Target, a bacterial CENP-V/GFA domain-containing protein (possibly a single domain of it): MTAIEISCLCGAVKVRINGEPLVQFYCHCDDCQAVHGGAYIGVAIYPSQAVAVTQGELVSWTLKSLPRQRCAICGTPMIARVLGLGGCGVLAHRLPKGMFKPEFHIQCQHALLPIKDDLPHFAAFPARFGGVDDTVEW

Starting binder, a 118-residue nanobody: EVQLVESGGGLVQPGGSLRLSCAASGFTFSKSIMSWVRQAPGKGLEWIGRIAMGGYTLYNPSLQSLVTISRDNSKNTLYLQMNSLRAEDTATYYCARGKEPFGEDDYWGQGTTVTVSS

Predicted complex (target, then binder):
């Protein structure tokens, strides 16, 4: 397995990823909209052991129970620590093109705009992650 | 009050197997997400996996060939089956209750210690 390196926009922070993601999705929740200033975000969750910050400084703050980290210099959001999965959520926009393979949308009950693609659009979460598989009609 | 009590730890030889149990009380176990997490001496927490209320499991990919998580809702008990154990699997093993699919676990047991040694 070949490790990859991603960086913040300014290049000061480098993150090495060595492994496969646990899950990949688009999140439409209110927290993600507020924190990132967008309608939804793409997230790939890796085991924390697969993700290492190799250069630079991240600023961390915890919203509810989820620590979120961004470059101390340019503010690029890089990592969300998913404590309940022992995971590290890497934002899809920092991954090499073509690497992000989303499996579904979550928290679509909070979506600002419908996204009409072929993926499942869960109102909250899929059952295999502890939800109930309810979907929205888009 | 929520209580989670792990048991079944102990000394096991390399290559051996062990089943850990977590007895739950003080909440509706059958409607909860449950996780196993371990901490090797001098190391940080390592997530092993979890089981949703419908029985769906998700595992840390580095461990998934070695572990199986199951639950028995009639006994309010969570299980961790570990096979082909190695010295590096020596750790304190904790069960935890999850509040949300991707959120922090809100209650933890005291842990049970597994030692893998010749």
């Amino acid at each position: 397995m070949t490790a990859i390196e991603i960086s913040c926009l300014c290049g000061a922070v480098k993150v090495r990823i060595n492994g496969e993601p646990l899950v990949q999705f688009y999140c439409h929740c209110d927290d993600c909209q507020a924190v990132h200033g967008g309608a939804y975000i793409g997230v790939a969750i890796y085991p924390s052991q697969a993700v290492a910050v190799t250069q630079g400084e991240l600023v961390s703050w915890t919203l509810k129970s989820l620590p979120r980290q961004r470059c101390a210099i340019c503010g690029t959001p890089m990592i969300a620590r998913v404590l309940g999965l022992g995971g590290c959520g890497v934002l899809a926009h920092r991954l090499p093109k073509g690497m992000f393979k989303p499996e579904f949308h979550i928290q679509c009950q909070h979506a600002l705009l419908p996204i009409k693609d072929d993926l499942p659009h869960f109102a909250a979460f899929p059952a295999r992650f502890g939800g109930v598989d309810d979907t929205v009609e888009w | 009050e929520v209580q989670l009590v792990e048991s079944g730890g102990g000394l096991v030889q390399p290559g051996g197997s062990l089943r850990l149990s977590c007895a739950a009380s003080g909440f509706t176990f059958s409607k909860s997400i449950m996780s196993w997490v371990r901490q090797a001496p001098g190391k940080g927490l390592e997530w092993i996996g979890r089981i949703a209320m419908g029985g769906y499991t998700l595992y840390n990919p580095s461990l998934q060939s070695l572990v199986t998580i199951s639950r028995d809702n009639s006994k309010n008990t969570l299980y961790l089956q570990m096979n082909s154990l190695r010295a590096e699997d020596t750790a304190t093993y904790y069960c935890a209750r999850g509040k949300e699919p991707f959120g922090e676990d809100d209650y933890w047991g005291q842990g049970t210690t597994v030692t893998v040694s010749s």

The site centres on two target loops, L83 to G86 and F125 to G131, and nearby hydrophobic residues such as F25, I45 and I106. The binder's CDR3 reaches both loops, its CDR2 lies mainly along the second, and its framework residues W47 and P61 meet target L22. Numbering is sequential along each chain and follows no antibody scheme. Nothing here has been assayed: all structures and effects on binding are computed. Each trial edits the best design so far, called the current lead.

## Trial 1: G98V+D105Y

In the binder's CDR3, G98 has no steady target contact and D105 only grazes target G84. Compared with the starting design, G98V+D105Y produces much tighter predicted binding and becomes the current lead. V98 rests on target G84, while Y105 lies against L83 and G84 and hydrogen-bonds to the L83 backbone. The larger side chains probably cover this loop better, though their contributions cannot be separated.

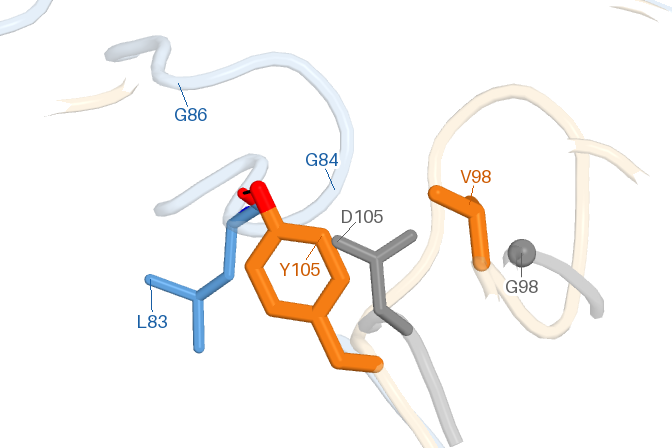
G98V+D105Y, with old side chains in gray, new ones in orange, and target L83, G84 and G86 in blue. Only one of the repeated predictions is pictured each time, with dashes for its possible hydrogen bonds; only those that persist from model to model count as bonds in the text.

## Trial 2: R50K+Y105N

Binder R50, in CDR2, touches target L85 and hydrogen-bonds to the F129 backbone; binder Y105 covers target L83 and G84. With R50K+Y105N, predicted binding moves sharply downward. The variant cannot be placed reliably, so losing the guanidinium group or the aromatic ring is only a possible explanation.

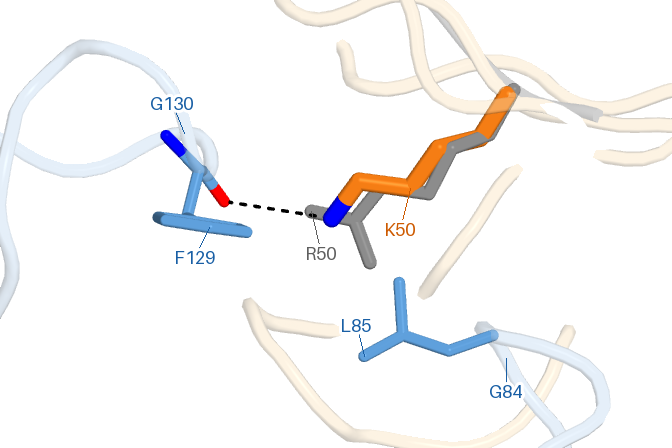
R50K beside target G84, L85, F129 and G130.

## Trial 3: R50N+M53P

Consider R50N+M53P, which replaces the arginine bridging target L85 and F129 and a CDR2 methionine that skims target G130. The pair is predicted to help binding and is carried forward. N50 hydrogen-bonds to the target G84 backbone, while P53 still only skims G130. Binder W47 and F102 gain contact with target L22 and I45 respectively, and V98 loses its contact with G84. The new hydrogen bond, a stiffer CDR2, or both may be responsible.

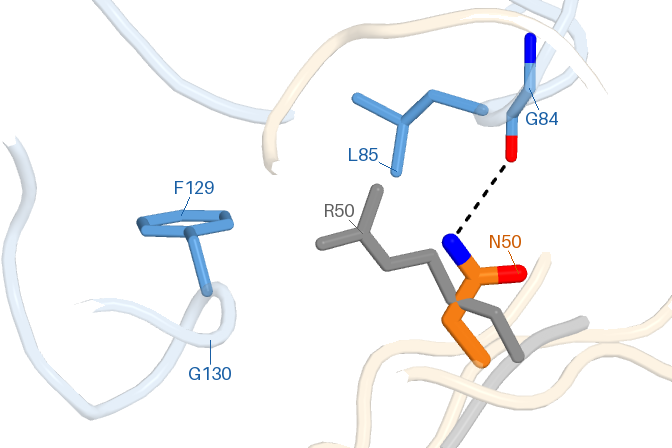
R50N beside target G84, L85, F129 and G130.

## Trial 4: A52G+Y56L

In CDR2, A52 lightly touches target A127 through G130, and Y56 rests on A127 and R128. Modelled binding with A52G+Y56L worsens greatly. G52 makes no steady contact, and L56 keeps only target R128. Reduced coverage of the loop, or added flexibility from glycine, could explain the loss.

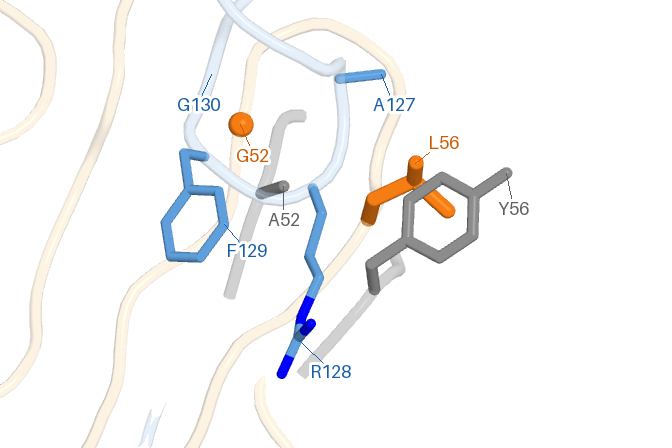
A52G+Y56L along target A127 to G130.

## Trial 5: P101L+E104D

In CDR3, P101 sits against target F125, F129 and G130, and E104 against S65 and L83. The computed effect of P101L+E104D is a large reduction in binding. L101 loses target G130, D104 loses S65, and binder F102 exchanges target F129 for V82. Removing the proline may reshape CDR3, but this pair alone cannot assign the cause.

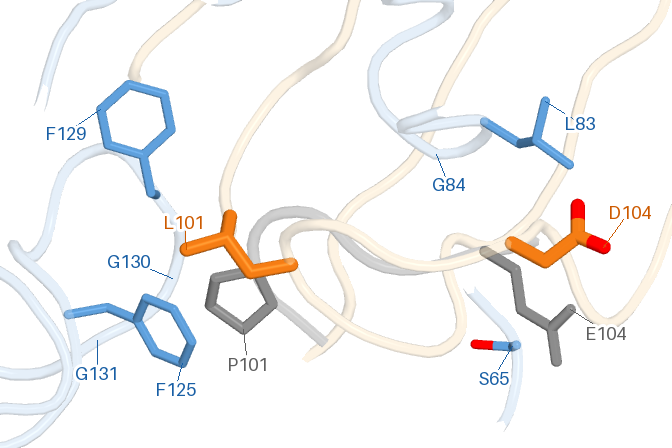
P101L+E104D near target S65, L83, F125, F129 and G130.

## Trial 6: N50D+F102Y

Binder N50 bonds to the target G84 backbone, and F102, in CDR3, occupies a pocket of target F25, I45, L85, I106, F125 and F129. One would expect the N50D+F102Y variant to bind far more weakly than the current lead. No dependable arrangement of the complex emerges. Aspartate lacks asparagine's side-chain hydrogen-bond donor, and tyrosine brings a hydroxyl into nonpolar surroundings; either could be costly.

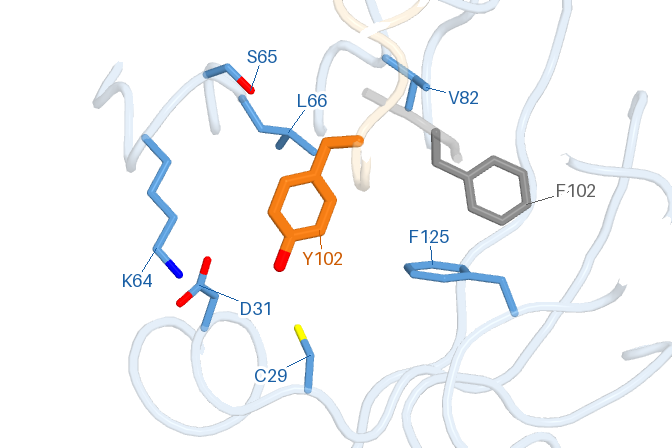
F102Y, laid onto the earlier design's pose, with target residues including S65, L66, V82 and F125.

## Trial 7: L58F+Y105F

Binder L58, in CDR2, contacts target F129, and Y105 contacts target L83 and G84. Relative to the current lead, L58F+Y105F produces much looser predicted binding. Both new rings keep those partners, and binder V98 regains target G84, so the contacts do not explain the decline.

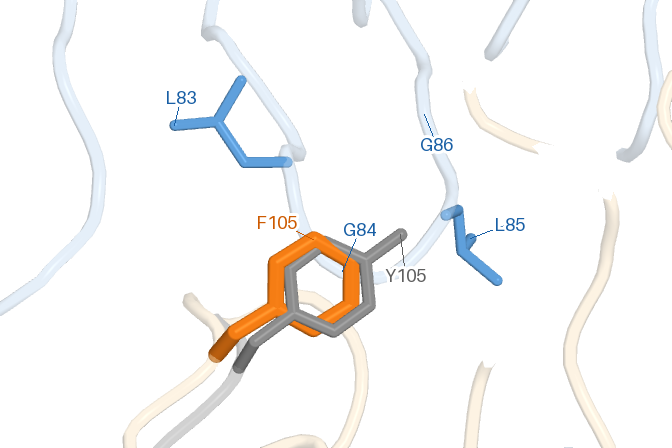
Y105F beside target L83 to G86.

## Trial 8: P53V

Binder P53 makes only glancing contact with target G130. With P53V, the predicted direction of binding is steeply downward. V53 has no steady partner, although binder V98 regains target G84. So large an effect at so marginal a contact suggests that proline acts by shaping CDR2.

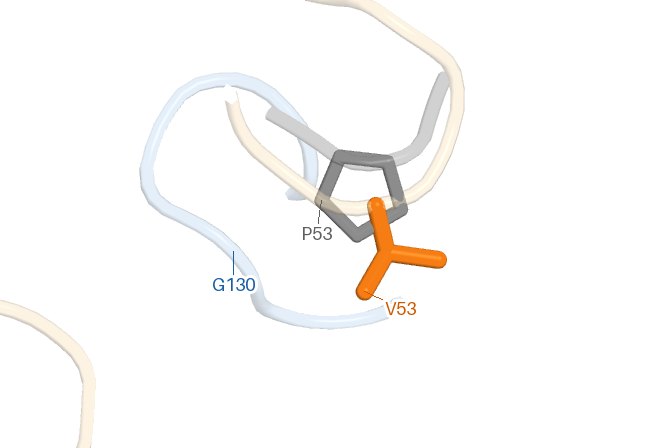
P53V near target G130.

## Trial 9: L58F+P101M

Take L58F+P101M, which alters two binder residues touching target F129, with P101 also meeting F125 and G130. It is predicted to hurt binding severely. The bound geometry is too uncertain to give contacts; extra bulk around target F129 or loss of proline's constraint is a plausible cause.

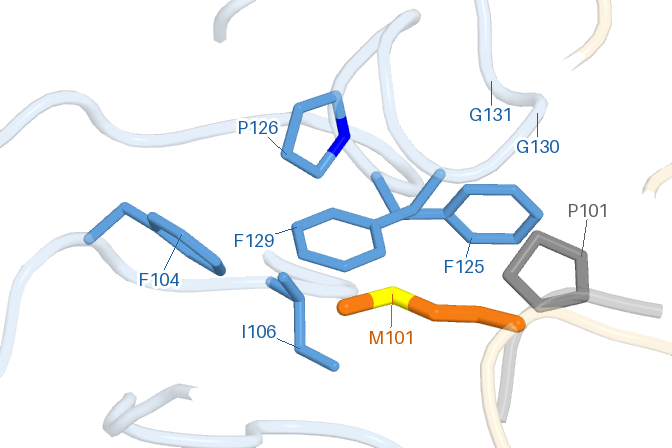
P101M among target I106, F125, F129 and G130.

## Trial 10: F102W

Binder F102 fills the hydrophobic pocket that includes target F25, I106 and F129. Predicted binding with F102W worsens. Tryptophan keeps every partner and adds target V23 and V82, so lost contacts are not the explanation. The larger ring may crowd the pocket or bury its polar NH unfavorably.

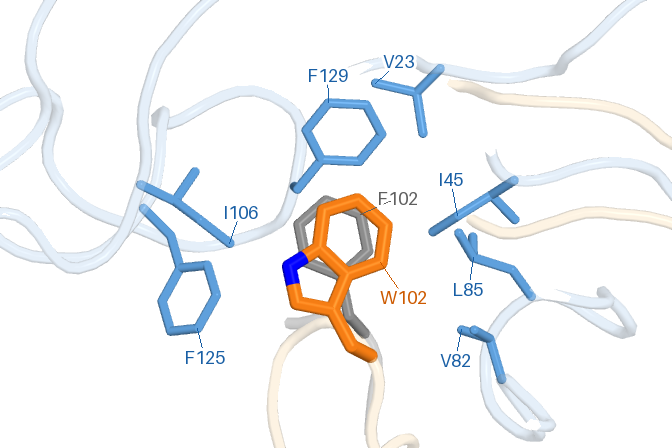
F102W among target V23, I45, V82, L85, I106, F125 and F129.

## Trial 11: L58I+Y105A

Binder L58 leans on target F129, and Y105 on target L83 and G84. Judged against the current lead, the modelled effect of L58I+Y105A is a reduction in binding. I58 retains target F129, whereas A105 merely brushes G84. The missing ring is a likely contributor, although the branching of isoleucine may also matter.

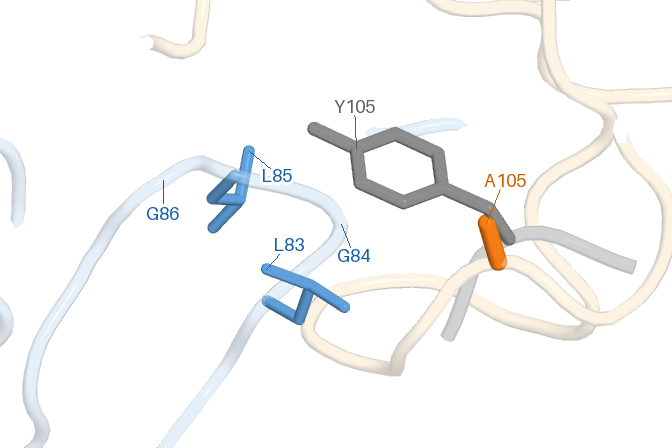
Y105A beside target L83 to G86.

## Trial 12: A52D+Y56D

Binder A52 lies close to target A127 through G130, and Y56 covers A127 and R128. The A52D+Y56D variant is expected to bind much more weakly. Its placement is unresolved. Despite the positive charge of target R128, stripping water from two carboxylates may cost more than any attraction repays.

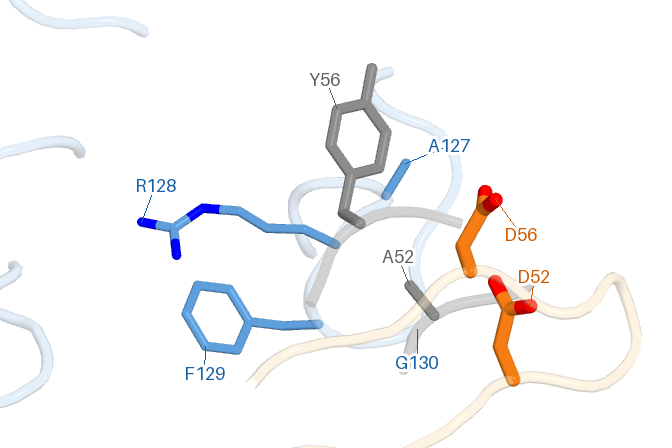
A52D+Y56D along target A127 to G130.

## Trial 13: P101F+G103E

Binder P101 meets target F125, F129 and G130, while G103 shares a backbone hydrogen bond with target G84. P101F+G103E produces far looser computed binding. F101 reaches target F25 and I106, and binder F102 loses I106 and F125. E103 bonds to target S65 in place of G84. The new ring seems to compete with F102 for the pocket, and the lost backbone bond may add to the cost.

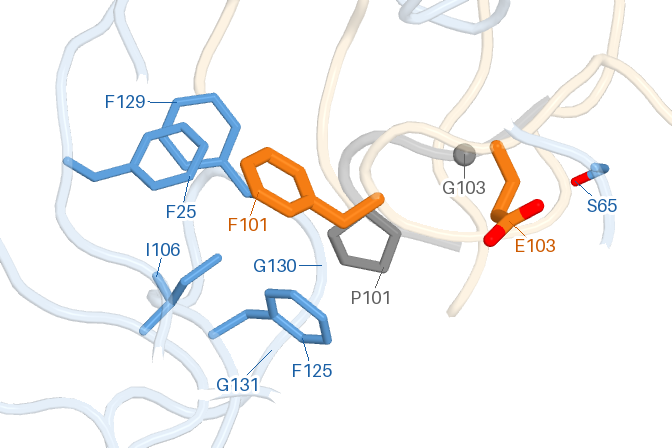
P101F+G103E with target F25, S65, I106, F125 and F129.

## Trial 14: P101L

Here the binder proline against target F125, F129 and G130 is replaced alone. P101L sends predicted binding strongly downward. No trustworthy pose results, but the single edit shows that leucine is a poor substitute, probably because proline's compact, rigid ring positions the neighboring F102.

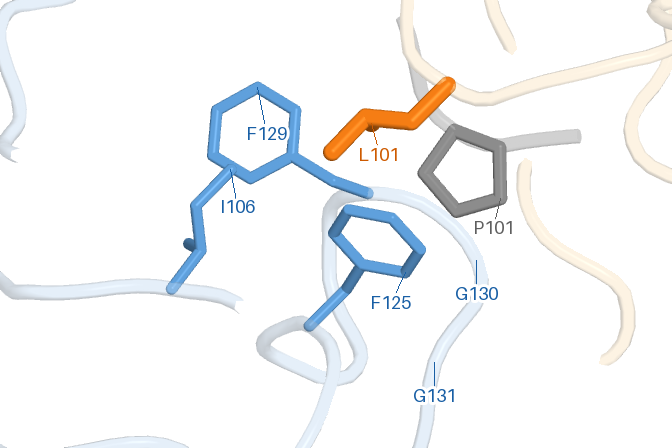
P101L near target I106, F125 and F129 to G131.

## Trial 15: Y56F

Consider Y56F, which removes the hydroxyl from the binder ring resting on target A127 and R128. It leaves predicted binding about unchanged, and the current lead keeps Y56. F56 retains only target R128, which suggests that the hydroxyl and the A127 contact contribute little.

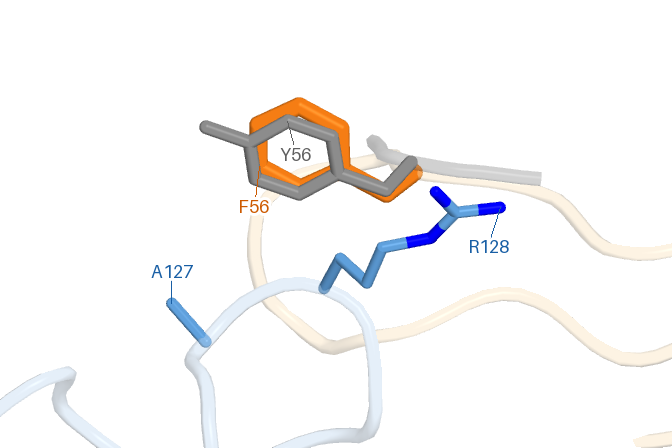
Y56F beside target A127 and R128.

## Trial 16: P101M+F102H

Binder P101 and F102 both touch target F125 and F129, with F102 extending into the pocket. Modelled binding with P101M+F102H worsens markedly. Contacts cannot be assigned with confidence. Methionine may loosen CDR3, and histidine is probably too polar for the pocket.

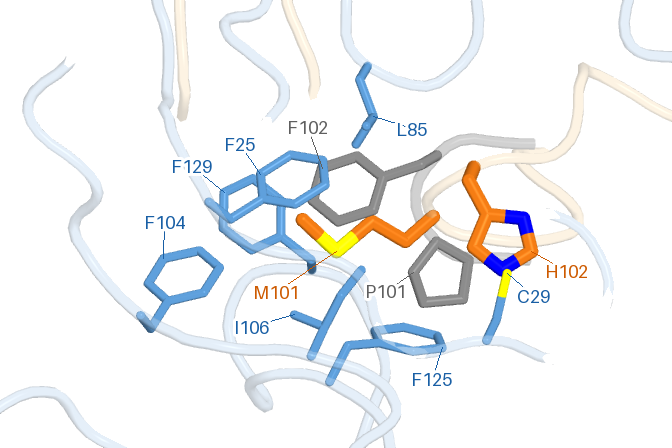
P101M+F102H among target F25, L85, I106, F125 and F129.

## Trial 17: E104D

Binder E104 lies against target S65 and L83. The predicted effect of E104D on binding is an improvement, and the variant becomes the current lead. D104 has the same partners, so the contacts offer no explanation; the shorter side chain may simply lose less freedom on binding. Together with trial 14, this points to P101L as the source of the decline in trial 5.

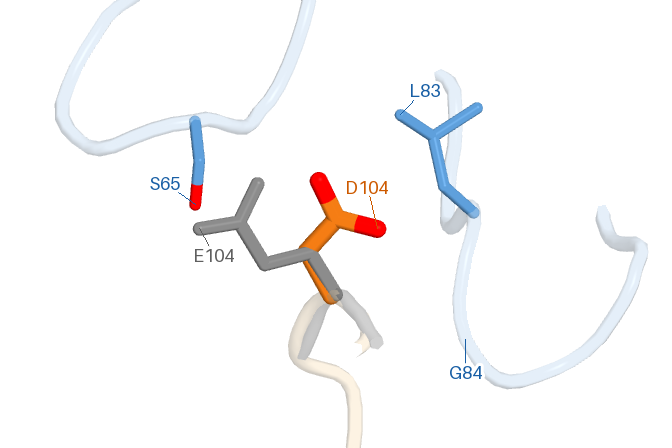
E104D beside target S65, L83 and G84.

## What the target asks of a binder

The best design of the series carries R50N+M53P+G98V+E104D+D105Y. Its interface is modelled with confidence, and its predicted binding is far better than that of the start.

Its sequence: EVQLVESGGGLVQPGGSLRLSCAASGFTFSKSIMSWVRQAPGKGLEWIGNIAPGGYTLYNPSLQSLVTISRDNSKNTLYLQMNSLRAEDTATYYCARVKEPFGDYDYWGQGTTVTVSS

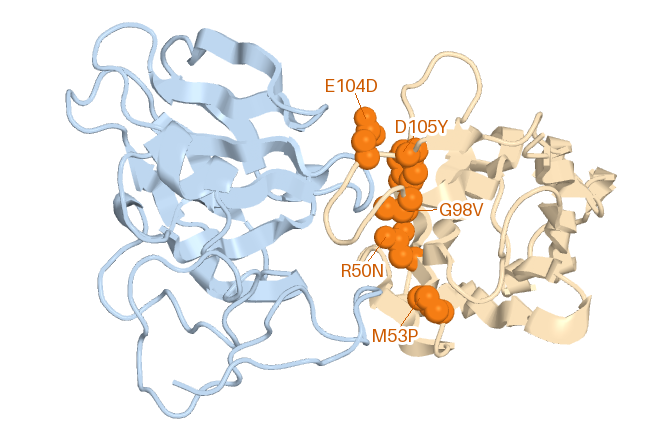
The final complex, with the target pale blue, the binder pale orange, and side chains that differ from the start as orange spheres.

The predictions favor phenylalanine at binder position 102, seated in the target's hydrophobic pocket, with proline at 101 beside it. Along target L83 and G84, they favor hydrogen bonds to the backbone from binder N50, G103 and Y105, with V98 packed alongside, although these positions were changed only in pairs. Single edits support aspartate over glutamate at 104 and proline over valine at 53, while either tyrosine or phenylalanine serves at 56, against target R128. Binder W47 and L58 supply nonpolar cover for target L85.

The predictions disfavor replacing either proline or enlarging F102 to tryptophan, even though that adds contacts. With the weaker evidence of paired edits, they also disfavor polar rings at 102, acidic residues in CDR2, and substitutions at A52, L58, G103 or Y105.